A binder at this site had to cover exposed hydrocarbon on a short helix while accommodating the charged and polar groups of the neighbouring strands and loops. Burying a nonpolar patch is generally favourable, but burying a polar group costs it its water, so the binder must offer a partner in return. The target was the flagellar hook protein FlgE from Treponema denticola, and the binder was a helical miniprotein of 73 residues. All structures and binding effects described here were computed, and none was measured.

Target sequence: MAKATTSVNYACNLDKRLPELPEGANRAQILESTWSTEFKVYDSFGEAHELQIDFARVPGEVNAWRATVNVDPTNADATATRVGIGTTDGVQNSFIVRFDNNGHLASVTDTAGNVTSPAGQVLVQISYNVVGANPDEAGAPTRHTFDVNLGEIGTSKNTITQFSDKSTTAAYEQDGYT

Starting binder: SRRARLRAFMRQLLGQFGVFSDAQLAAERAANPEPPVSDEEQLRIIGPRPGESAQERRARLVDLALRVLNEPD

Here is the predicted structure of the unmutated complex.
Amino acid sequence: MAKATTSVNYACNLDKRLPELPEGANRAQILESTWSTEFKVYDSFGEAHELQIDFARVPGEVNAWRATVNVDPTNADATATRVGIGTTDGVQNSFIVRFDNNGHLASVTDTAGNVTSPAGQVLVQISYNVVGANPDEAGAPTRHTFDVNLGEIGTSKNTITQFSDKSTTAAYEQDGYT
Amino acid sequence: SRRARLRAFMRQLLGQFGVFSDAQLAAERAANPEPPVSDEEQLRIIGPRPGESAQERRARLVDLALRVLNEPD
């Protein structure tokens, strides 16, 4: 029996040593300053969708990274991904992650300016359209929304971090399956 | 105007890779309130290719954006 993803726990490191882009950056400088990762999520019909995240330093902000999310289409009718804090209405597909000077998660801001609480677990909401979905039972949605837990403010255990170490996925868990 | 929308889309795409500040991206969105390209055009441009890794896709999109933005009018 299929189960739609409702929650993802995601922990990674973003390499503090990656340079900020200079004005007029060339191809090599752009690619060197960014990091990309991917994982799957599952809809209520048992279909897997590849979620890609591109991380890049925010110019002029030492401890800030833009995360851009794209859910890859399983066919030609895919629609735009949205990411928000508390809602996916009125936002785009990116958010800003900010760290303190010790590399610990400090805040997340969406494109509408919503900001995470100053303490506790950081949750971002991601939504995208499930192409071809028709509810055959009550509650089978045409949009799939789920939470991504980036970890607890001010800690480094099971959280997204900014240490001087290579960028890598440290942990990934989710509750959906085919 | 189709070319102008494509160039605006390419700037937003490079913004995802840190080329522009949030203030620059917001100014661009305000100046170009129309969607840059249709959802179908976006899928054709940014969608993954068979067997393509996230890193390879990023490199391809950066190459495309730089080519489009560096072309003479």
């Amino acid at each position: 029996m299929a189960k739609a993803t409702t929650s993802v726990n995601y922990a990674c490191n973003l390499d503090k040593r990656l340079p900020e882009l200079p004005e007029g950056a060339n191809r090599a400088q752009i690619l060197e300053s960014t990091w990309s990762t991917e994982f799957k999520v599952y809809d209520s019909f048992g279909e897997a969708h590849e979620l890609q995240i591109d991380f890049a330093r925010v110019p002029g902000e030492v401890n800030a990274w833009r995360a851009t999310v794209n859910v890859d289409p399983t066919n030609a009718d895919a629609t735009a991904t949205r990411v928000g804090i508390g809602t996916t209405d009125g936002v785009q597909n990116s958010f800003i992650v900010r760290f303190d000077n010790n590399g610990h998660l400090a805040s997340v801001t969406d494109t509408a300016g919503n900001v995470t609480s100053p303490a506790g677990q950081v949750l971002v909401q991601i939504s995208y359209n499930v192409v071809g979905a028709n509810p055959d039972e009550a509650g089978a949605p045409t949009r799939h929304t789920f939470d991504v837990n980036l970890g607890e403010i001010g800690t480094s255990k099971n959280t997204i971090t900014q240490f001087s170490d290579k960028s890598t996925t440290a942990a990934y868990e989710q509750d959906g399956y085919t | 105007s189709r070319r102008a929308r494509l160039r605006a889309f390419m700037r937003q795409l490079l913004g995802q890779f840190g080329v522009f500040s949030d203030a620059q991206l917001a100014a661009e969105r305000a100046a170009n309130p129309e969607p840059p390209v249709s959802d179908e055009e976006q899928l054709r441009i940014i969608g993954p290719r068979p067997g393509e890794s996230a890193q390879e896709r990023r490199a391809r999109l950066v190459d495309l954006a730089l080519r489009v933005l560096n072309e003479p009018d």

In the starting model, the binder's fourth helix lay against target R27, I30 and L31, and its first helix reached the strand residues D54 and T68 of the target. A script chose the changes, applying each set to the best design so far, the current lead.

F17Q+A54G was predicted to bind worse than the start. Binder F17 had rested on target T34 and D54, and binder A54 on target S36, but the variant could not be placed reliably. Glutamine gave up an aromatic face and glycine tends to loosen a helix, so either could have been responsible.

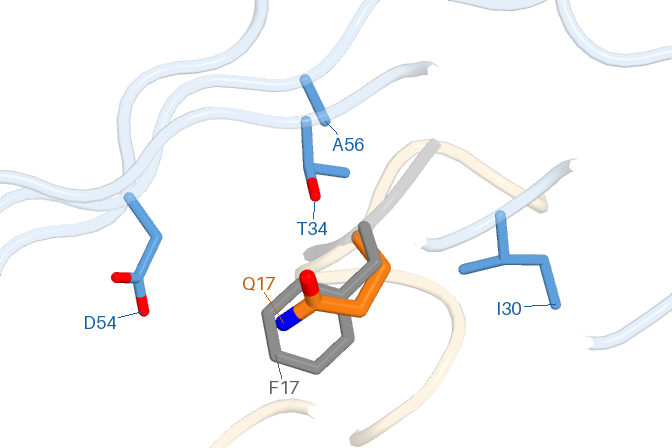
F17Q near target I30, T34, D54 and A56, with the old side chain gray, the new one orange and target residues blue. Here and below, any dashes link polar atoms that lie close in one sampled model; the text counts only contacts that most of the models share.

Bearing G18N+L43A+R58K, the binder was predicted to bind more strongly. Binder G18 had only grazed the target, whereas asparagine hydrogen-bonded to target R66 and the backbone of target A56 and R57. Binder K58 kept the arginine's contacts with target L31 and T34 and added a bond to the L31 backbone, but let go of W35 and S36. Binder A43 largely gave up the leucine's packing on target P73 and A76. The new amide bonds offered a plausible explanation, though no change was tested alone. This design became the current lead.

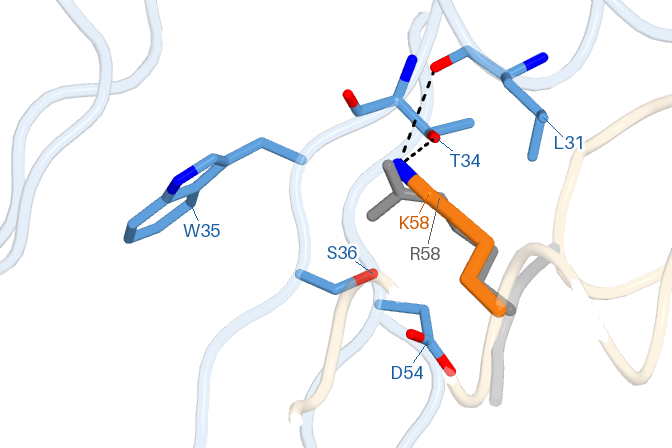
R58K beside target L31, T34, W35, S36 and D54.

Q16R+D63R was classed as strongly reducing predicted affinity. Binder Q16 had lain against target T68, and binder D63 had formed a salt bridge with target R27. No dependable complex emerged, but exchanging that acid for arginine would have set two positive charges together, a likely penalty.

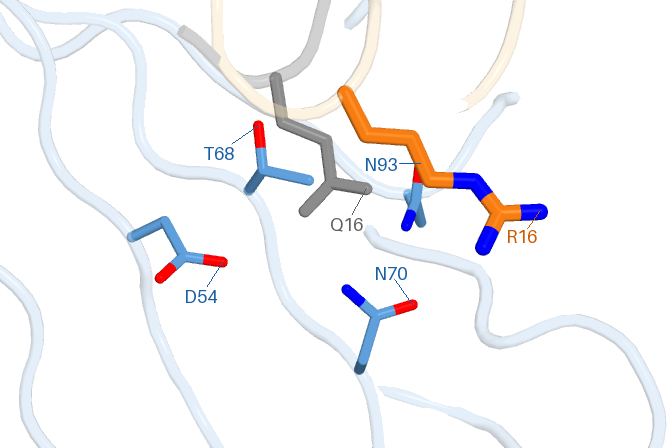
Q16R laid onto the earlier design's pose, near target D54, T68, N70 and N93.

Against the current lead, the predicted binding of Q16F+N18M was judged far worse. Its position on the target was uncertain. Methionine could not have reproduced the side-chain hydrogen bonds of binder N18, and phenylalanine put a bulky ring where binder Q16 had met target T68. Both changes removed amides from a polar region.

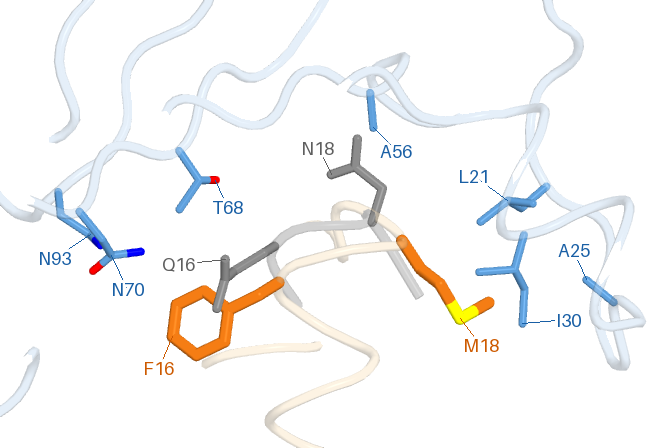
N18M and Q16F with target L21, A25, I30, A56, T68, N70 and N93.

For R57Y+L66Q, the prediction was much weaker binding. Binder R57 had contacted target Q52 and paired with target D54, while binder L66 had leaned on target R27. Tyrosine removed the charge, and glutamine made a nonpolar contact polar. With no trustworthy model of the complex, these costs remained inferences.

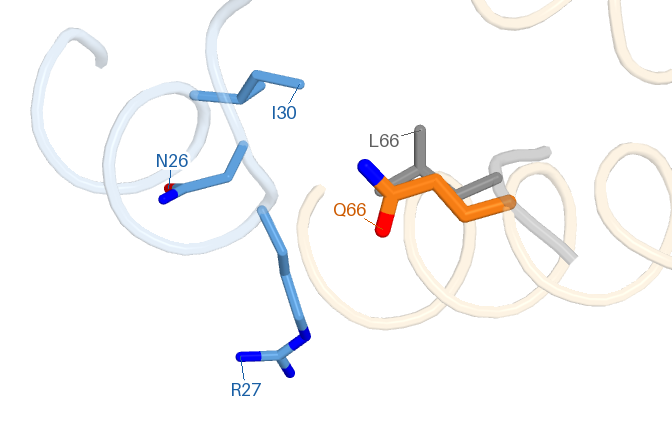
L66Q laid onto the earlier design's pose, beside target N26, R27 and I30.

With L13I+I45L, the binder was expected to hold the target more tightly. Neither position made steady contact before or after. Elsewhere, binder A43 met target T74, binder R57 met target P73, and binder Q55 bonded to the backbone of target S36, while binder N18 and E40 lost some contacts. Swapping these isomers may have adjusted the binder's internal packing, but the contacts gave no direct explanation. Both changes were carried forward.

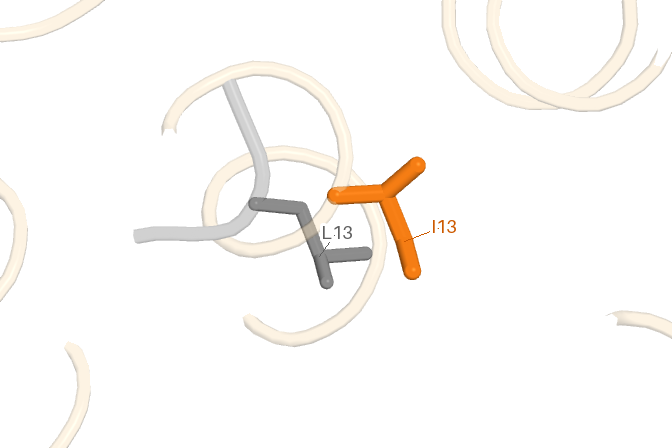
L13I, with no target residue close enough to be drawn.

F17D+I46L+A54K fell in the strongly affinity-reducing class of predictions, and its binding geometry was unresolved. Aspartate replaced the ring of binder F17 near target D54, inviting repulsion between acids. Lysine may have crowded the spot where binder A54 fitted against target S36, T37 and E38. Binder I46 had only brushed target P73, making that change a less obvious suspect.

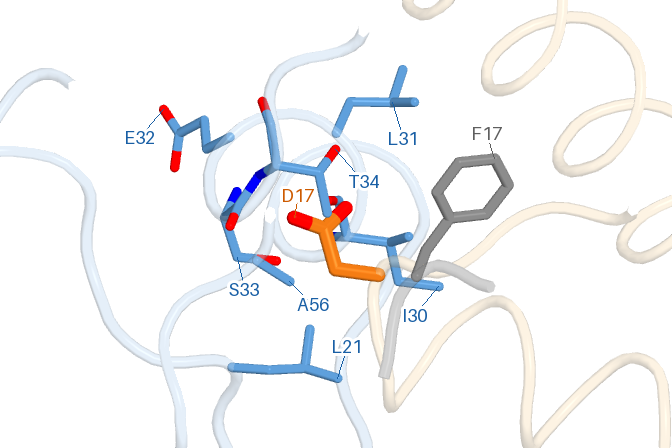
F17D laid onto the earlier design's pose, near target L21, I30, L31, E32, S33, T34 and A56.

Q16A+A54E was judged far poorer than the current lead in computed binding. Alanine could not supply the hydrogen bond that binder Q16 now made to target D54, and glutamate at binder position 54 brought extra bulk and negative charge toward target E38. No reliable arrangement was found to distinguish these possibilities.

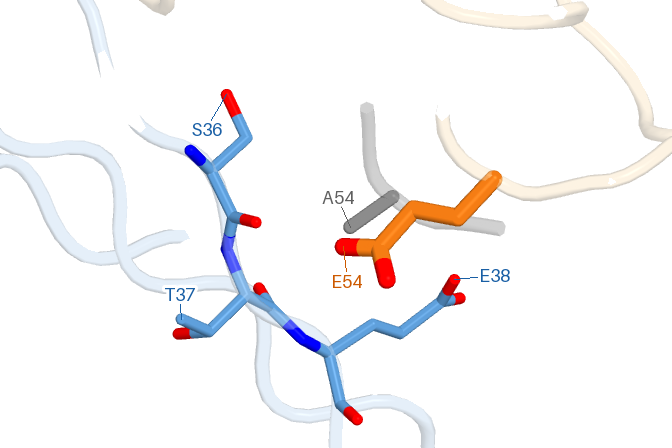
A54E beside target S36, T37 and E38.

The call on A54S+Q55D+R57F was a large predicted loss of binding. In the current lead, binder A54 had sat on the target strand, Q55 had bonded to the backbone of target S36, and R57 to target Q52. The variant yielded no convincing complex. Phenylalanine could not donate the arginine's hydrogen bond, and aspartate was shorter than glutamine and charged. Even the small serine appeared in a losing design, although its own effect was unknown.

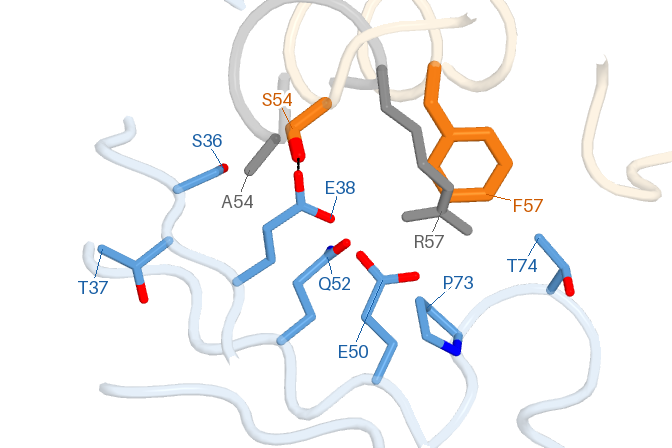
A54S and R57F with target S36, T37, E38, E50, Q52, P73 and T74.

Carrying D22R alone, the binder was predicted to bind less strongly. Binder D22 had formed a salt bridge with target R66, whereas the arginine merely skimmed target T111. Binder A43 and K58 also lost contacts. Here the loss could be assigned to a single change, and it suggested that target R66 was best met by an opposite charge. The current lead stood.

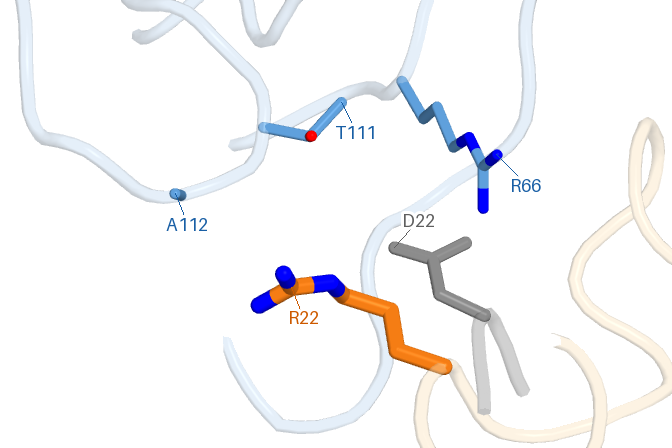
D22R near target R66, T111 and A112.

D39N+Q42A was classed as enhancing predicted affinity. Binder D39 had made no lasting contact, but asparagine hydrogen-bonded to the backbone of target A76. Binder Q42 had glanced off target T74 and D77, whereas alanine settled on A76. Binder F9 and Q12 also engaged this loop, while binder N18 lost a backbone bond. Removing a negative charge near target D77 and trimming a side chain may have allowed a closer approach. The design became the current lead.

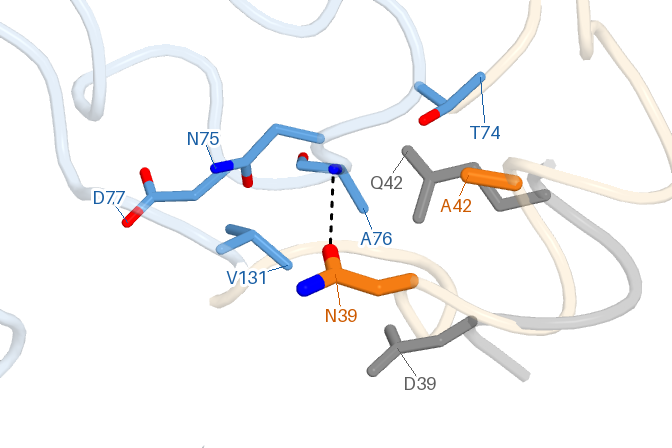
D39N and Q42A beside target T74, N75, A76, D77 and V131.

The predicted binding of V68F was judged better again. Neither valine nor phenylalanine at this binder position touched the target consistently, and the only gain was between binder K58 and target S36. Any benefit was presumably indirect, since the contacts did little to explain it. F68 was kept.

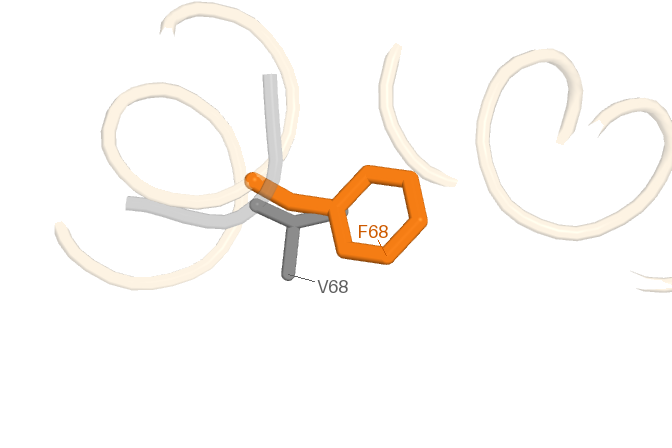
V68F, with no target residue within drawing range.

For F20W+K58F+V62Q, the computed verdict was far worse binding, with no settled placement. Binder K58 had hydrogen-bonded around target L31 and T34, which a phenyl ring could not do. Binder V62 had covered target I30 and L31, a nonpolar patch probably ill suited to glutamine. Binder F20 had bonded to target R66 through its backbone, which the larger tryptophan might have displaced.

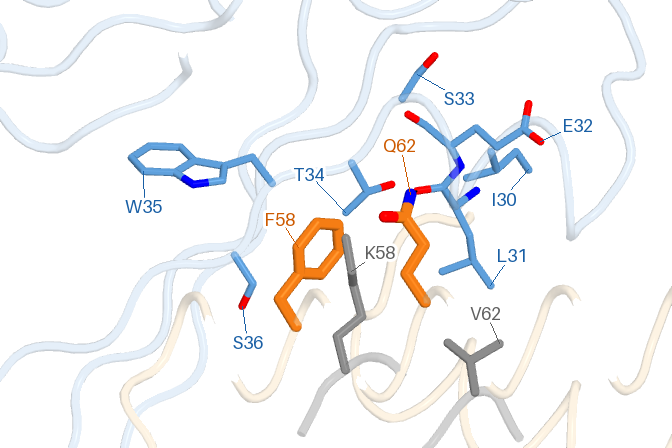
K58F and V62Q with target I30, L31, E32, S33, T34, W35 and S36.

Bearing A23E+L64A, the binder was modelled as binding more strongly. Both positions lacked steady target contacts before and after. Binder Q16 gained contacts with target N70 and P73, including a backbone hydrogen bond, while binder A54 and Q55 drew away from target S36. How the changes produced this rearrangement was unclear. The design took over as the current lead.

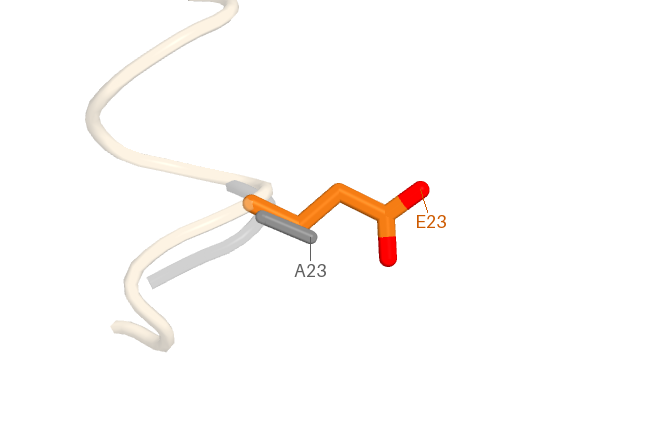
A23E, with no target residue near enough to be shown.

N39D+K58R was classed as sharply lowering predicted affinity. Both changes restored starting residues, and the binder shifted on the target. Binder D39 lost the asparagine's bond to the target A76 backbone and sat close to the like charge of target D77. Binder R58 spread across target L31, T34, W35 and S36 but lacked the lysine's salt bridge to target D54. Binder Q12 also left the loop. The result agreed with the earlier gains involving N39 and K58, without apportioning the effect between them.

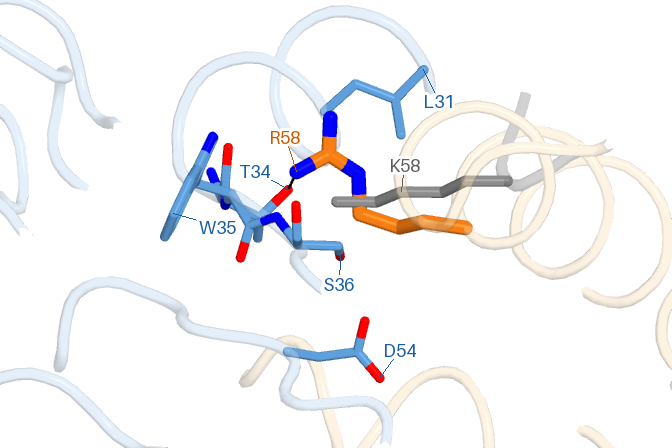
K58R beside target L31, T34, W35, S36 and D54.

R29S+D63S was judged far weaker than the current lead in predicted binding. Binder R29 had reached target A78 and T79 and hydrogen-bonded to N93, whereas the short serine made no steady contact. Binder S63 retained a hydrogen bond to target R27 but not the salt bridge, and binder Q16 lost its contacts with target N70 and P73. Lost reach and lost charge pairing probably both mattered, and neither change was kept.

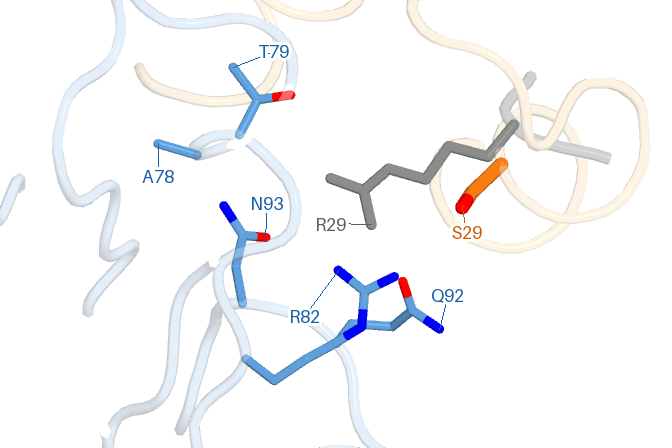
R29S near target A78, T79, R82, Q92 and N93.

The best design overall was therefore the one reached with A23E+L64A. It carried L13I+G18N+A23E+D39N+Q42A+L43A+I45L+R58K+L64A+V68F, had a confidently modelled interface, and was predicted to bind far better than the start.

Final binder: SRRARLRAFMRQILGQFNVFSDEQLAAERAANPEPPVSNEEAARLIGPRPGESAQERKARLVDAALRFLNEPD

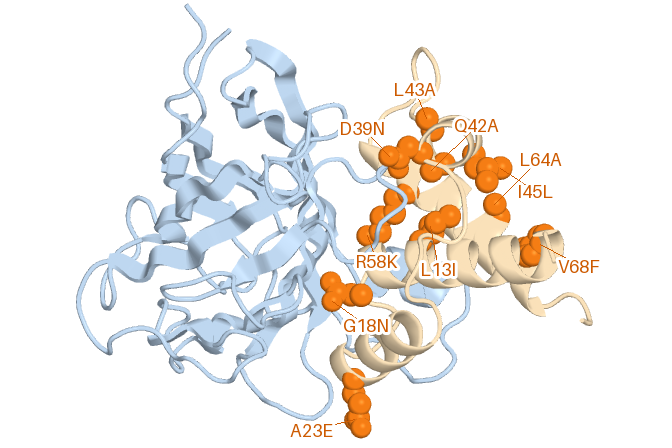
The final complex, with the target pale blue, the binder pale orange and the side chains that differ from the start as orange spheres.

Taken together, the predictions favoured nonpolar cover for the target helix around I30 and L31, supplied by binder V19, A59, V62 and L66. They favoured acids opposite the target's arginines: binder D22 for R66, the only interface contact tested alone, and binder D63 for R27. Along the target strands they favoured amides at binder positions 16 and 18, the ring of F17, alanine at 54, and lysine at 58 to bridge target T34, S36 and D54. The target loop from P73 to T79 was best met by the neutral binder residues Q12, N39 and A42 and the long reach of R29. Binder R57 was also worth retaining, although it made no steady contact in the final model.

The features to avoid, mostly inferred from combined changes, were positive charges facing target R27 or R66, acids close to target D54, E38 or D77, polar groups on the helical patch, and nonpolar replacements for hydrogen-bonding side chains. Several predicted gains came from positions away from the target, so the binder's own structure deserved attention as well.